A nanobody against a heavy-metal-associated domain

A protein surface rich in alanine and glycine offers a partner few side chains to grip. Such was the problem on this heavy-metal-associated domain-containing protein from a Gemmatimonadaceae bacterium, where a nanobody had to fit against helices built largely of small residues, interspersed with leucines and charged groups. All structures and outcomes here were computed, and no affinity was measured.

Target sequence: MPRFVTVARIAGMRSVHCTRAVYTALASLEGVATVDVVIGQATIEHDGRATEPAIRGGVELAGYELLETSEERQRTLPLL

Starting nanobody sequence: QVQLVESGGGLVRTGGSLRLSCAASGSVSSKSLFKWYRQAPGLQREWIATIFTKKYPDYASSVEGRFTGSRENEETVYLYLNNLEPEDTAVYYCEVIDVLEGAGYWGQGTQVTVSS

Residues are numbered sequentially along each chain, without an antibody numbering scheme. In the starting model, the binder's Phe52 in CDR2 lay against target Leu29, Gly57 and Gly58, and its Val99 in CDR3 against target Thr24 and Ala25. From CDR1, Lys31 met target Ala62, Leu33 met target Ser28 and Leu61, and Lys35 bonded to the backbone of target Ser28 and formed a salt bridge with target Glu30. Framework Trp47 also rested on that glutamate. Each round mutated the best binder so far, called the template, and was judged against it.

1. Swapping in F52Y gave a binder predicted to be weaker. The binder's phenylalanine had covered target Leu29, Gly57 and Gly58, where the glycines let a flat ring approach the helix backbone. Tyrosine added a hydroxyl that would need both room and a polar partner, but the variant could not be placed reliably, so the cause remained uncertain.

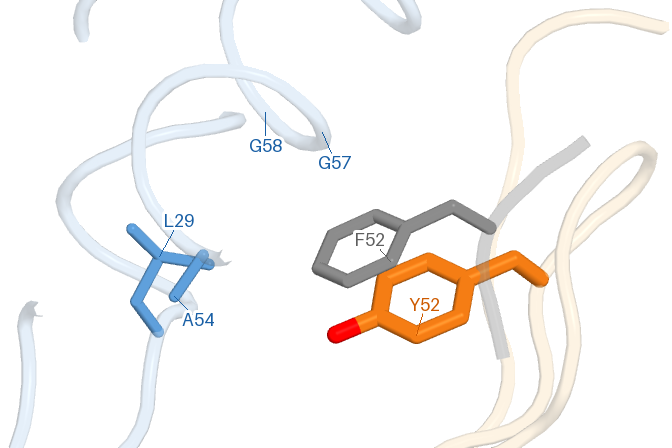
F52Y beside target Leu29, Ala54, Gly57 and Gly58, with the old side chain gray, the new one orange and target residues blue. Each close-up shows one of several predicted models, with close polar atoms joined by dashes; a bond that most other predictions lack is treated as absent in the text.

2. Adding D58N and G102A to the binder was expected to make binding tighter. In CDR2, Asp58 had only grazed target Arg49 and Ala54, whereas Asn58 settled against Ala54, perhaps because a neutral amide tolerated the methyl group better than a carboxylate did. CDR3 position 102 stayed marginal to target Thr24, and binder Leu33 lost its contact with target Ser28. Neither mutation could be credited alone, and the pair entered the template.

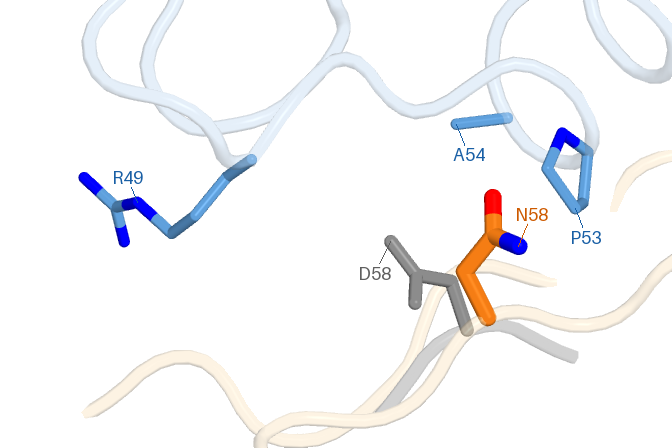
D58N with target Arg49, Pro53 and Ala54.

3. There was reason to expect that S32T with Y56R made binding much weaker. Binder Tyr56, in CDR2, had lain on target Arg56 and Gly57, while Ser32, in CDR1, merely brushed target Leu61. The variant had no dependable pose. A new arginine facing the target's own could have been repelled, although the threonine's share was unknown.

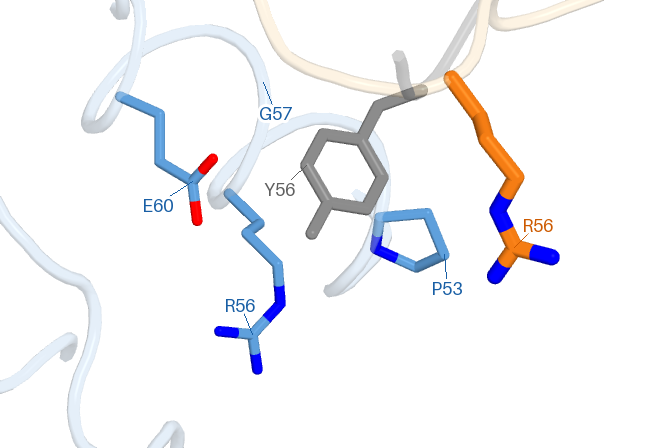
Y56R near target Pro53, Arg56, Gly57 and Glu60, with the variant superposed on the template's pose.

4. L33F and F52Y on the binder: predicted binding fell relative to the template. The larger Phe33 kept target Leu61 and reached Ser28. Tyr52 retained target Leu29, Gly57 and Gly58, gained Leu61, and exchanged packing on Ala54 for a hydrogen bond to its backbone, while binder Asn58 lost hold of that alanine. The new contacts brought no net benefit, possibly because the bulkier side chains crowded a close fit.

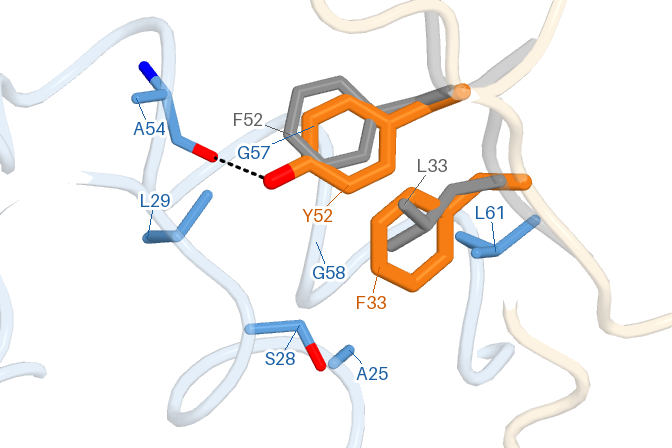
L33F and F52Y among target Ala25, Ser28, Leu29, Ala54, Gly57, Gly58 and Leu61.

5. With Y56S and I97T swapped in, the binder ended up weaker in the prediction. Ser56 made no lasting contact where the tyrosine had covered target Arg56 and Gly57, and CDR3 position 97 remained at the fringe of target Thr24 and Ser28. Binder Leu33 and Lys35 gained packing on target Ser28, and binder Lys55 formed a salt bridge with target Glu60. These gains apparently failed to offset the missing ring, though I97T may also have had a cost.

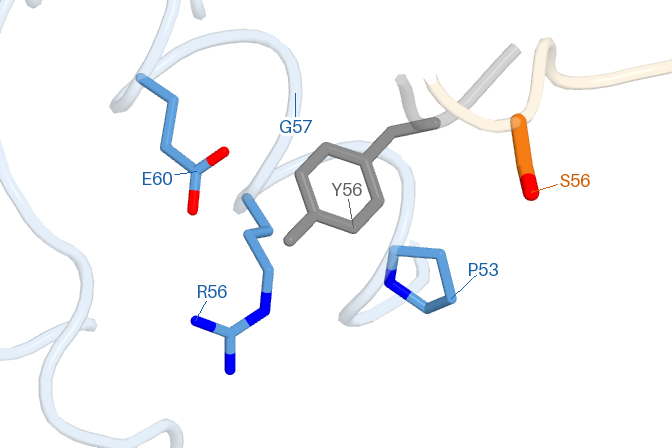
Y56S with target Pro53, Arg56, Gly57 and Glu60.

6. Adding L100V was predicted to tighten binding. The binder's Leu100, in CDR3, had scarcely reached target Ala21, and the shorter valine made no persistent contact at all, so the contacts did not explain the gain. A β-branched residue might have restrained the loop next to Val99. The mutation was carried forward.

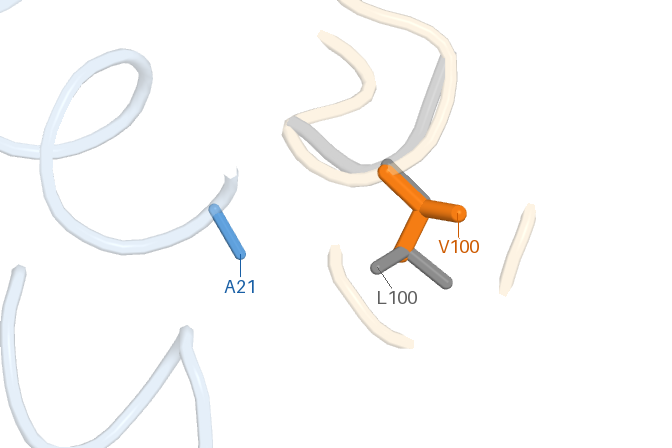
L100V near target Ala21.

7. The models gave reason to expect far weaker binding from F52Y with T53I. The binder shifted on the target: Tyr52 left the patch formed by target Leu29, Ala54, Gly57 and Gly58, instead meeting Glu30 and hydrogen bonding to the backbone of Gly31. Neighbouring Ile53 lost the threonine's contact with target Leu61. Binder Tyr56 also lost target Gly57 and Glu60, and Val99 lost target Thr24, so the disturbance extended well beyond the mutated residues.

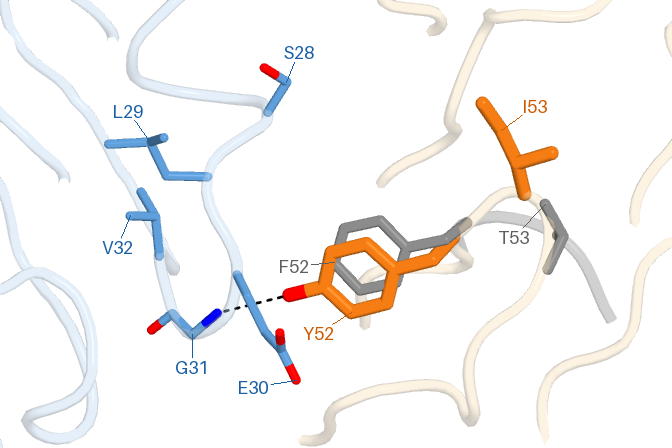
F52Y and T53I by target Ser28, Leu29, Glu30, Gly31 and Val32, with the old binder superposed on the new pose.

8. S32N and Y56L on the binder: computed binding dropped sharply. The template's Tyr56 spanned target Arg56, Gly57 and Glu60, while its Ser32 only skirted target Leu61. Leucine was nonpolar but lacked the broad aromatic face and the hydroxyl. With no trustworthy pose and two simultaneous changes, that explanation remained tentative.

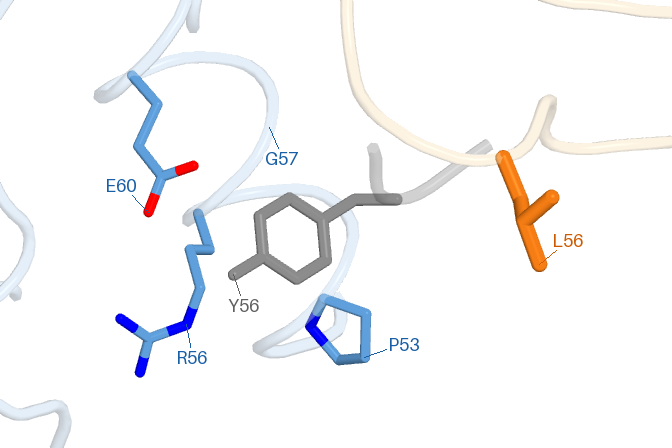
Y56L with target Pro53, Arg56, Gly57 and Glu60.

9. Swapping in Y56N alone left a weaker binder by prediction. Asparagine kept none of the tyrosine's steady contacts with target Arg56, Gly57 and Glu60. This round isolated the position, and suggested that a short polar group could not replace a ring able to lie across a glycine and the long side chains flanking it.

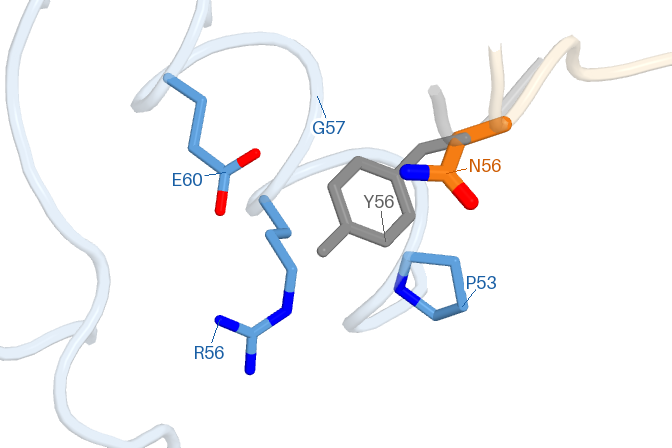
Y56N with target Pro53, Arg56, Gly57 and Glu60.

10. Adding S30L and Y56K was expected to weaken binding greatly. Binder Ser30, in CDR1, had been at the edge of target Leu61. Lys56 might in principle have paired with target Glu60, but it removed the ring and brought positive charge towards target Arg56. No credible pose emerged to distinguish these effects from that of the leucine.

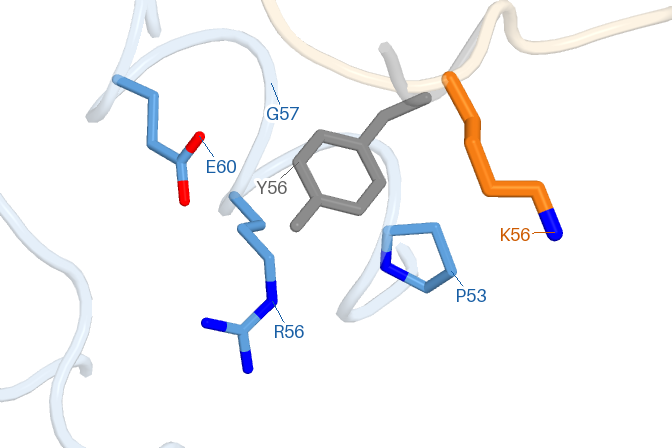
Y56K near target Pro53, Arg56, Gly57 and Glu60, with the variant superposed on the template's pose.

11. There was reason to expect that K31H with D98N made binding far weaker. The binder's Lys31 had packed against target Ala62, whereas histidine hydrogen bonded to the backbone of target Leu61. CDR3 position 98 only grazed target Thr24 in either form. Binder Val99 gained target Leu61, but Tyr56 lost target Glu60. The new bond may have been a poor trade for the lost packing, although the two mutations were not separated.

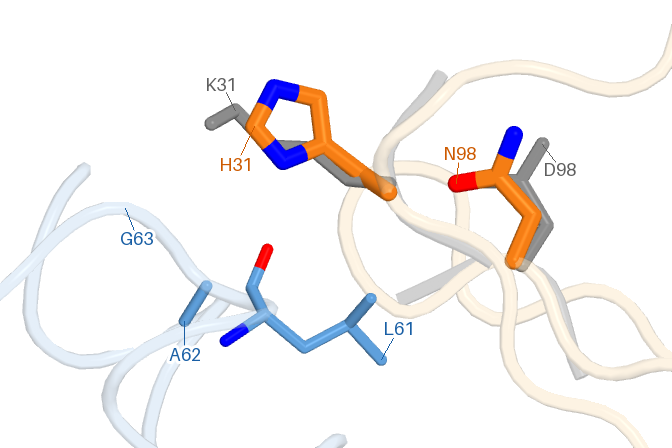
K31H and D98N with target Leu61, Ala62 and Gly63.

12. S30D and S32A on the binder: predicted binding stayed about level with the template. Both positions remained peripheral to target Leu61, and binder Lys35 added packing against target Glu30. This edge of CDR1 seemed to tolerate a charge and the loss of a hydroxyl together, plausibly because little was buried there. The template was unchanged.

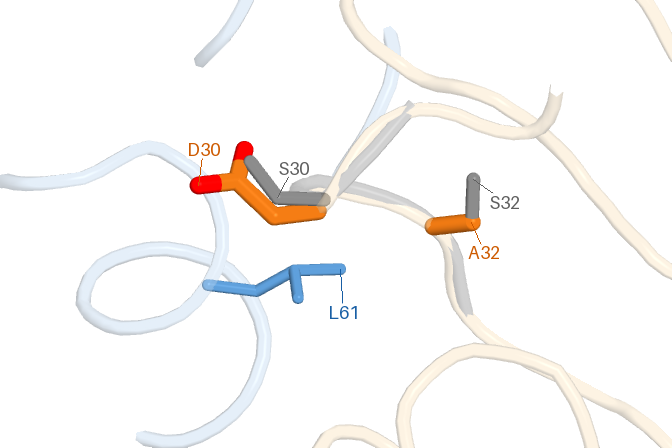
S30D and S32A near target Leu61.

13. Swapping in Y56F and V99E produced a binder modelled as much weaker. Phenylalanine preserved the ring that had covered target Arg56, Gly57 and Glu60, but without its hydroxyl. Glutamate put a charge where the binder's valine had fitted against target Thr24 and Ala25, a setting likely to compensate poorly for lost water. The pose was unresolved, and either change could have been responsible.

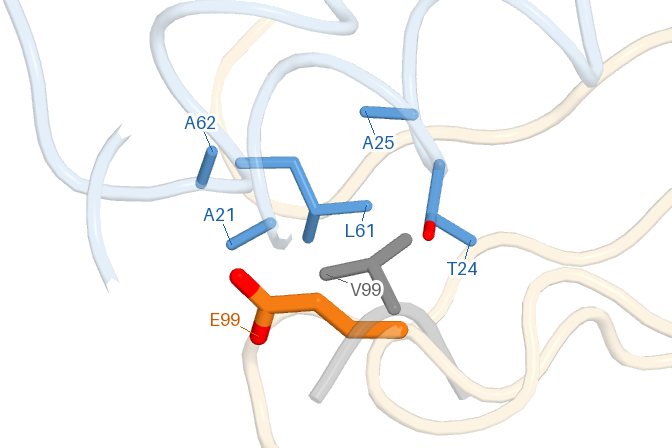
V99E near target Ala21, Thr24, Ala25, Leu61 and Ala62, with the variant superposed on the template's pose.

14. Adding S32I and D98N was predicted to weaken binding. Binder Ile32 still hardly reached target Leu61, Asn98 hardly reached target Thr24, and Lys35 gained packing on target Glu30. These contacts did not account for the decline. D98N had also figured in round 11, so the aspartate may have supported its loop, but it was never mutated alone.

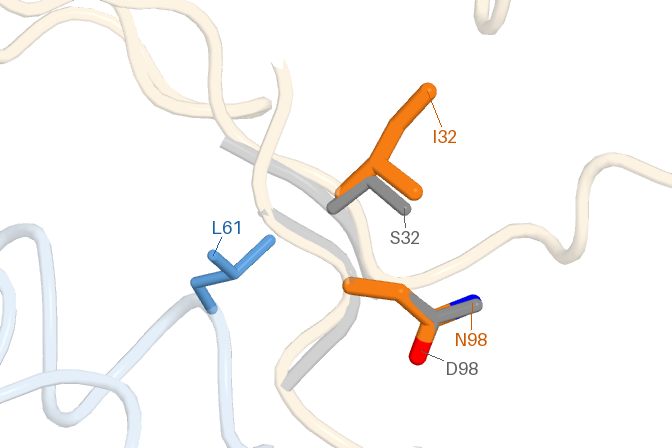
S32I and D98N with target Leu61.

15. The calculation pointed to far weaker binding with T53I by itself. The binder's threonine had rested on target Leu61, yet the more hydrophobic isoleucine made no stable contact. Binder Phe52 lost target Ala54 and Tyr56 lost target Glu60, while Val99 picked up target Leu61. Threonine's size or hydroxyl probably helped position CDR2, and this mutation alone could have explained much of the loss in round 7.

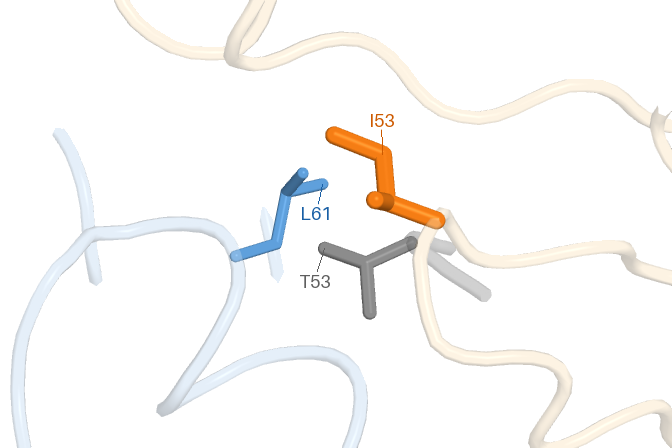
T53I beside target Leu61.

16. F52N and Y56F on the binder: predicted binding was down steeply. Asparagine removed the ring from target Leu29, Ala54, Gly57 and Gly58, while phenylalanine deleted the hydroxyl from the residue lying along target Arg56, Gly57 and Glu60. Loss of nonpolar cover at binder position 52 was a plausible cause, but no reliable pose was obtained, and Y56F could not be excluded.

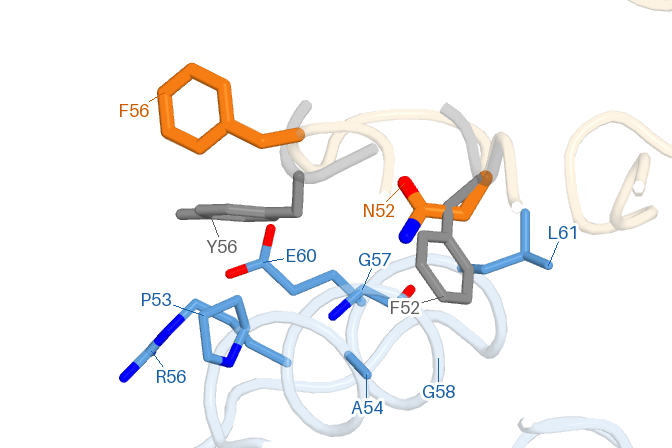
F52N and Y56F near target Pro53, Ala54, Arg56, Gly57, Gly58, Glu60 and Leu61, with the variant superposed on the template's pose.

17. With P57R and G104S swapped in, the binder ended up stronger in the prediction. Neither binder position, 57 in CDR2 or 104 in CDR3, held a steady contact before or after. Elsewhere, Val99 extended its packing to target Ala21, and framework Tyr37 lost a hydrogen bond to target Glu30. Replacing proline and glycine alters backbone preferences, so the benefit may have come indirectly through loop shape. Both mutations joined the template.

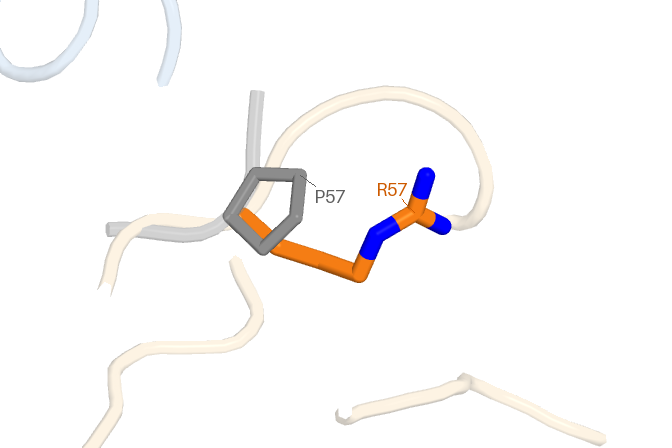
P57R on the binder, with no target residue close enough to be drawn.

18. Adding F52D and Y56W was expected to make binding much weaker. Aspartate introduced a carboxylate where the binder's phenylalanine had covered the uncharged patch of target Leu29, Ala54, Gly57 and Gly58. Tryptophan enlarged the ring that had faced target Arg56, Gly57 and Glu60. Burial of charge seemed the likelier difficulty, but without a convincing pose the contributions could not be separated.

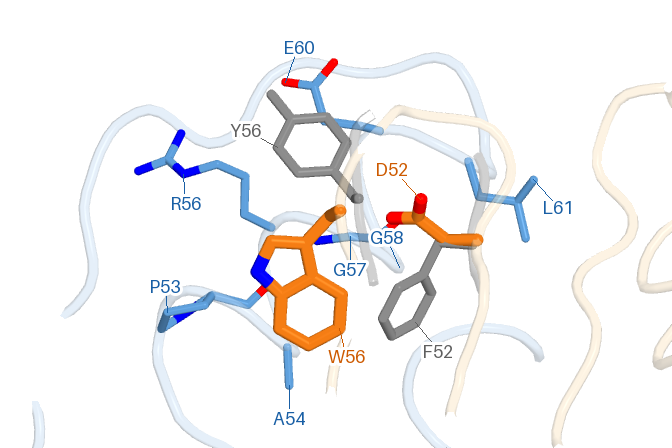
F52D and Y56W near target Pro53, Ala54, Arg56, Gly57, Gly58, Glu60 and Leu61, with the variant superposed on the template's pose.

The best design overall was the template from round 17, carrying P57R, D58N, L100V, G102A and G104S. It was predicted to bind far better than the starting nanobody, and its interface was modelled with confidence.

Final nanobody sequence: QVQLVESGGGLVRTGGSLRLSCAASGSVSSKSLFKWYRQAPGLQREWIATIFTKKYRNYASSVEGRFTGSRENEETVYLYLNNLEPEDTAVYYCEVIDVVEAASYWGQGTQVTVSS

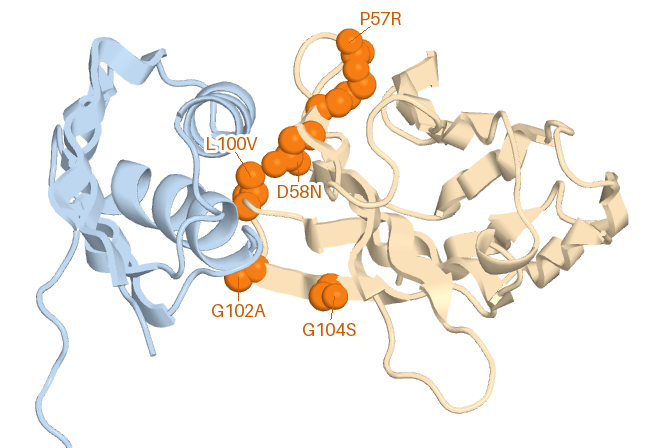
The final complex, with the target pale blue, the binder pale orange and side chains that differ from the start as orange spheres.

For this target, the predictions favored a binder that laid two aromatic rings against the glycine-bearing helix: Phe52 over target Leu29, Ala54, Gly57 and Gly58, and Tyr56 along target Arg56, Gly57 and Glu60. Between them, a small polar Thr53 met target Leu61, as did the aliphatic Leu33. The compact, nonpolar Val99 covered target Ala21, Thr24 and Ala25, and the long chain of Lys31 reached target Ala62. Binder Lys35 supplied a positive charge for target Glu30 and a hydrogen bond to the Ser28 backbone, with Trp47 alongside, though neither binder residue was mutated.

The predictions argued most directly against tyrosine at binder position 52, isoleucine at 53 and asparagine at 56. Every other replacement at 52 or 56 also fared poorly, as did glutamate at 99 and histidine at 31, but only in combination with a second mutation. Extra hydrogen bonds or salt bridges did not rescue variants that gave up packing. The models instead favored leaving the central contacts intact and adjusting the loop residues around them.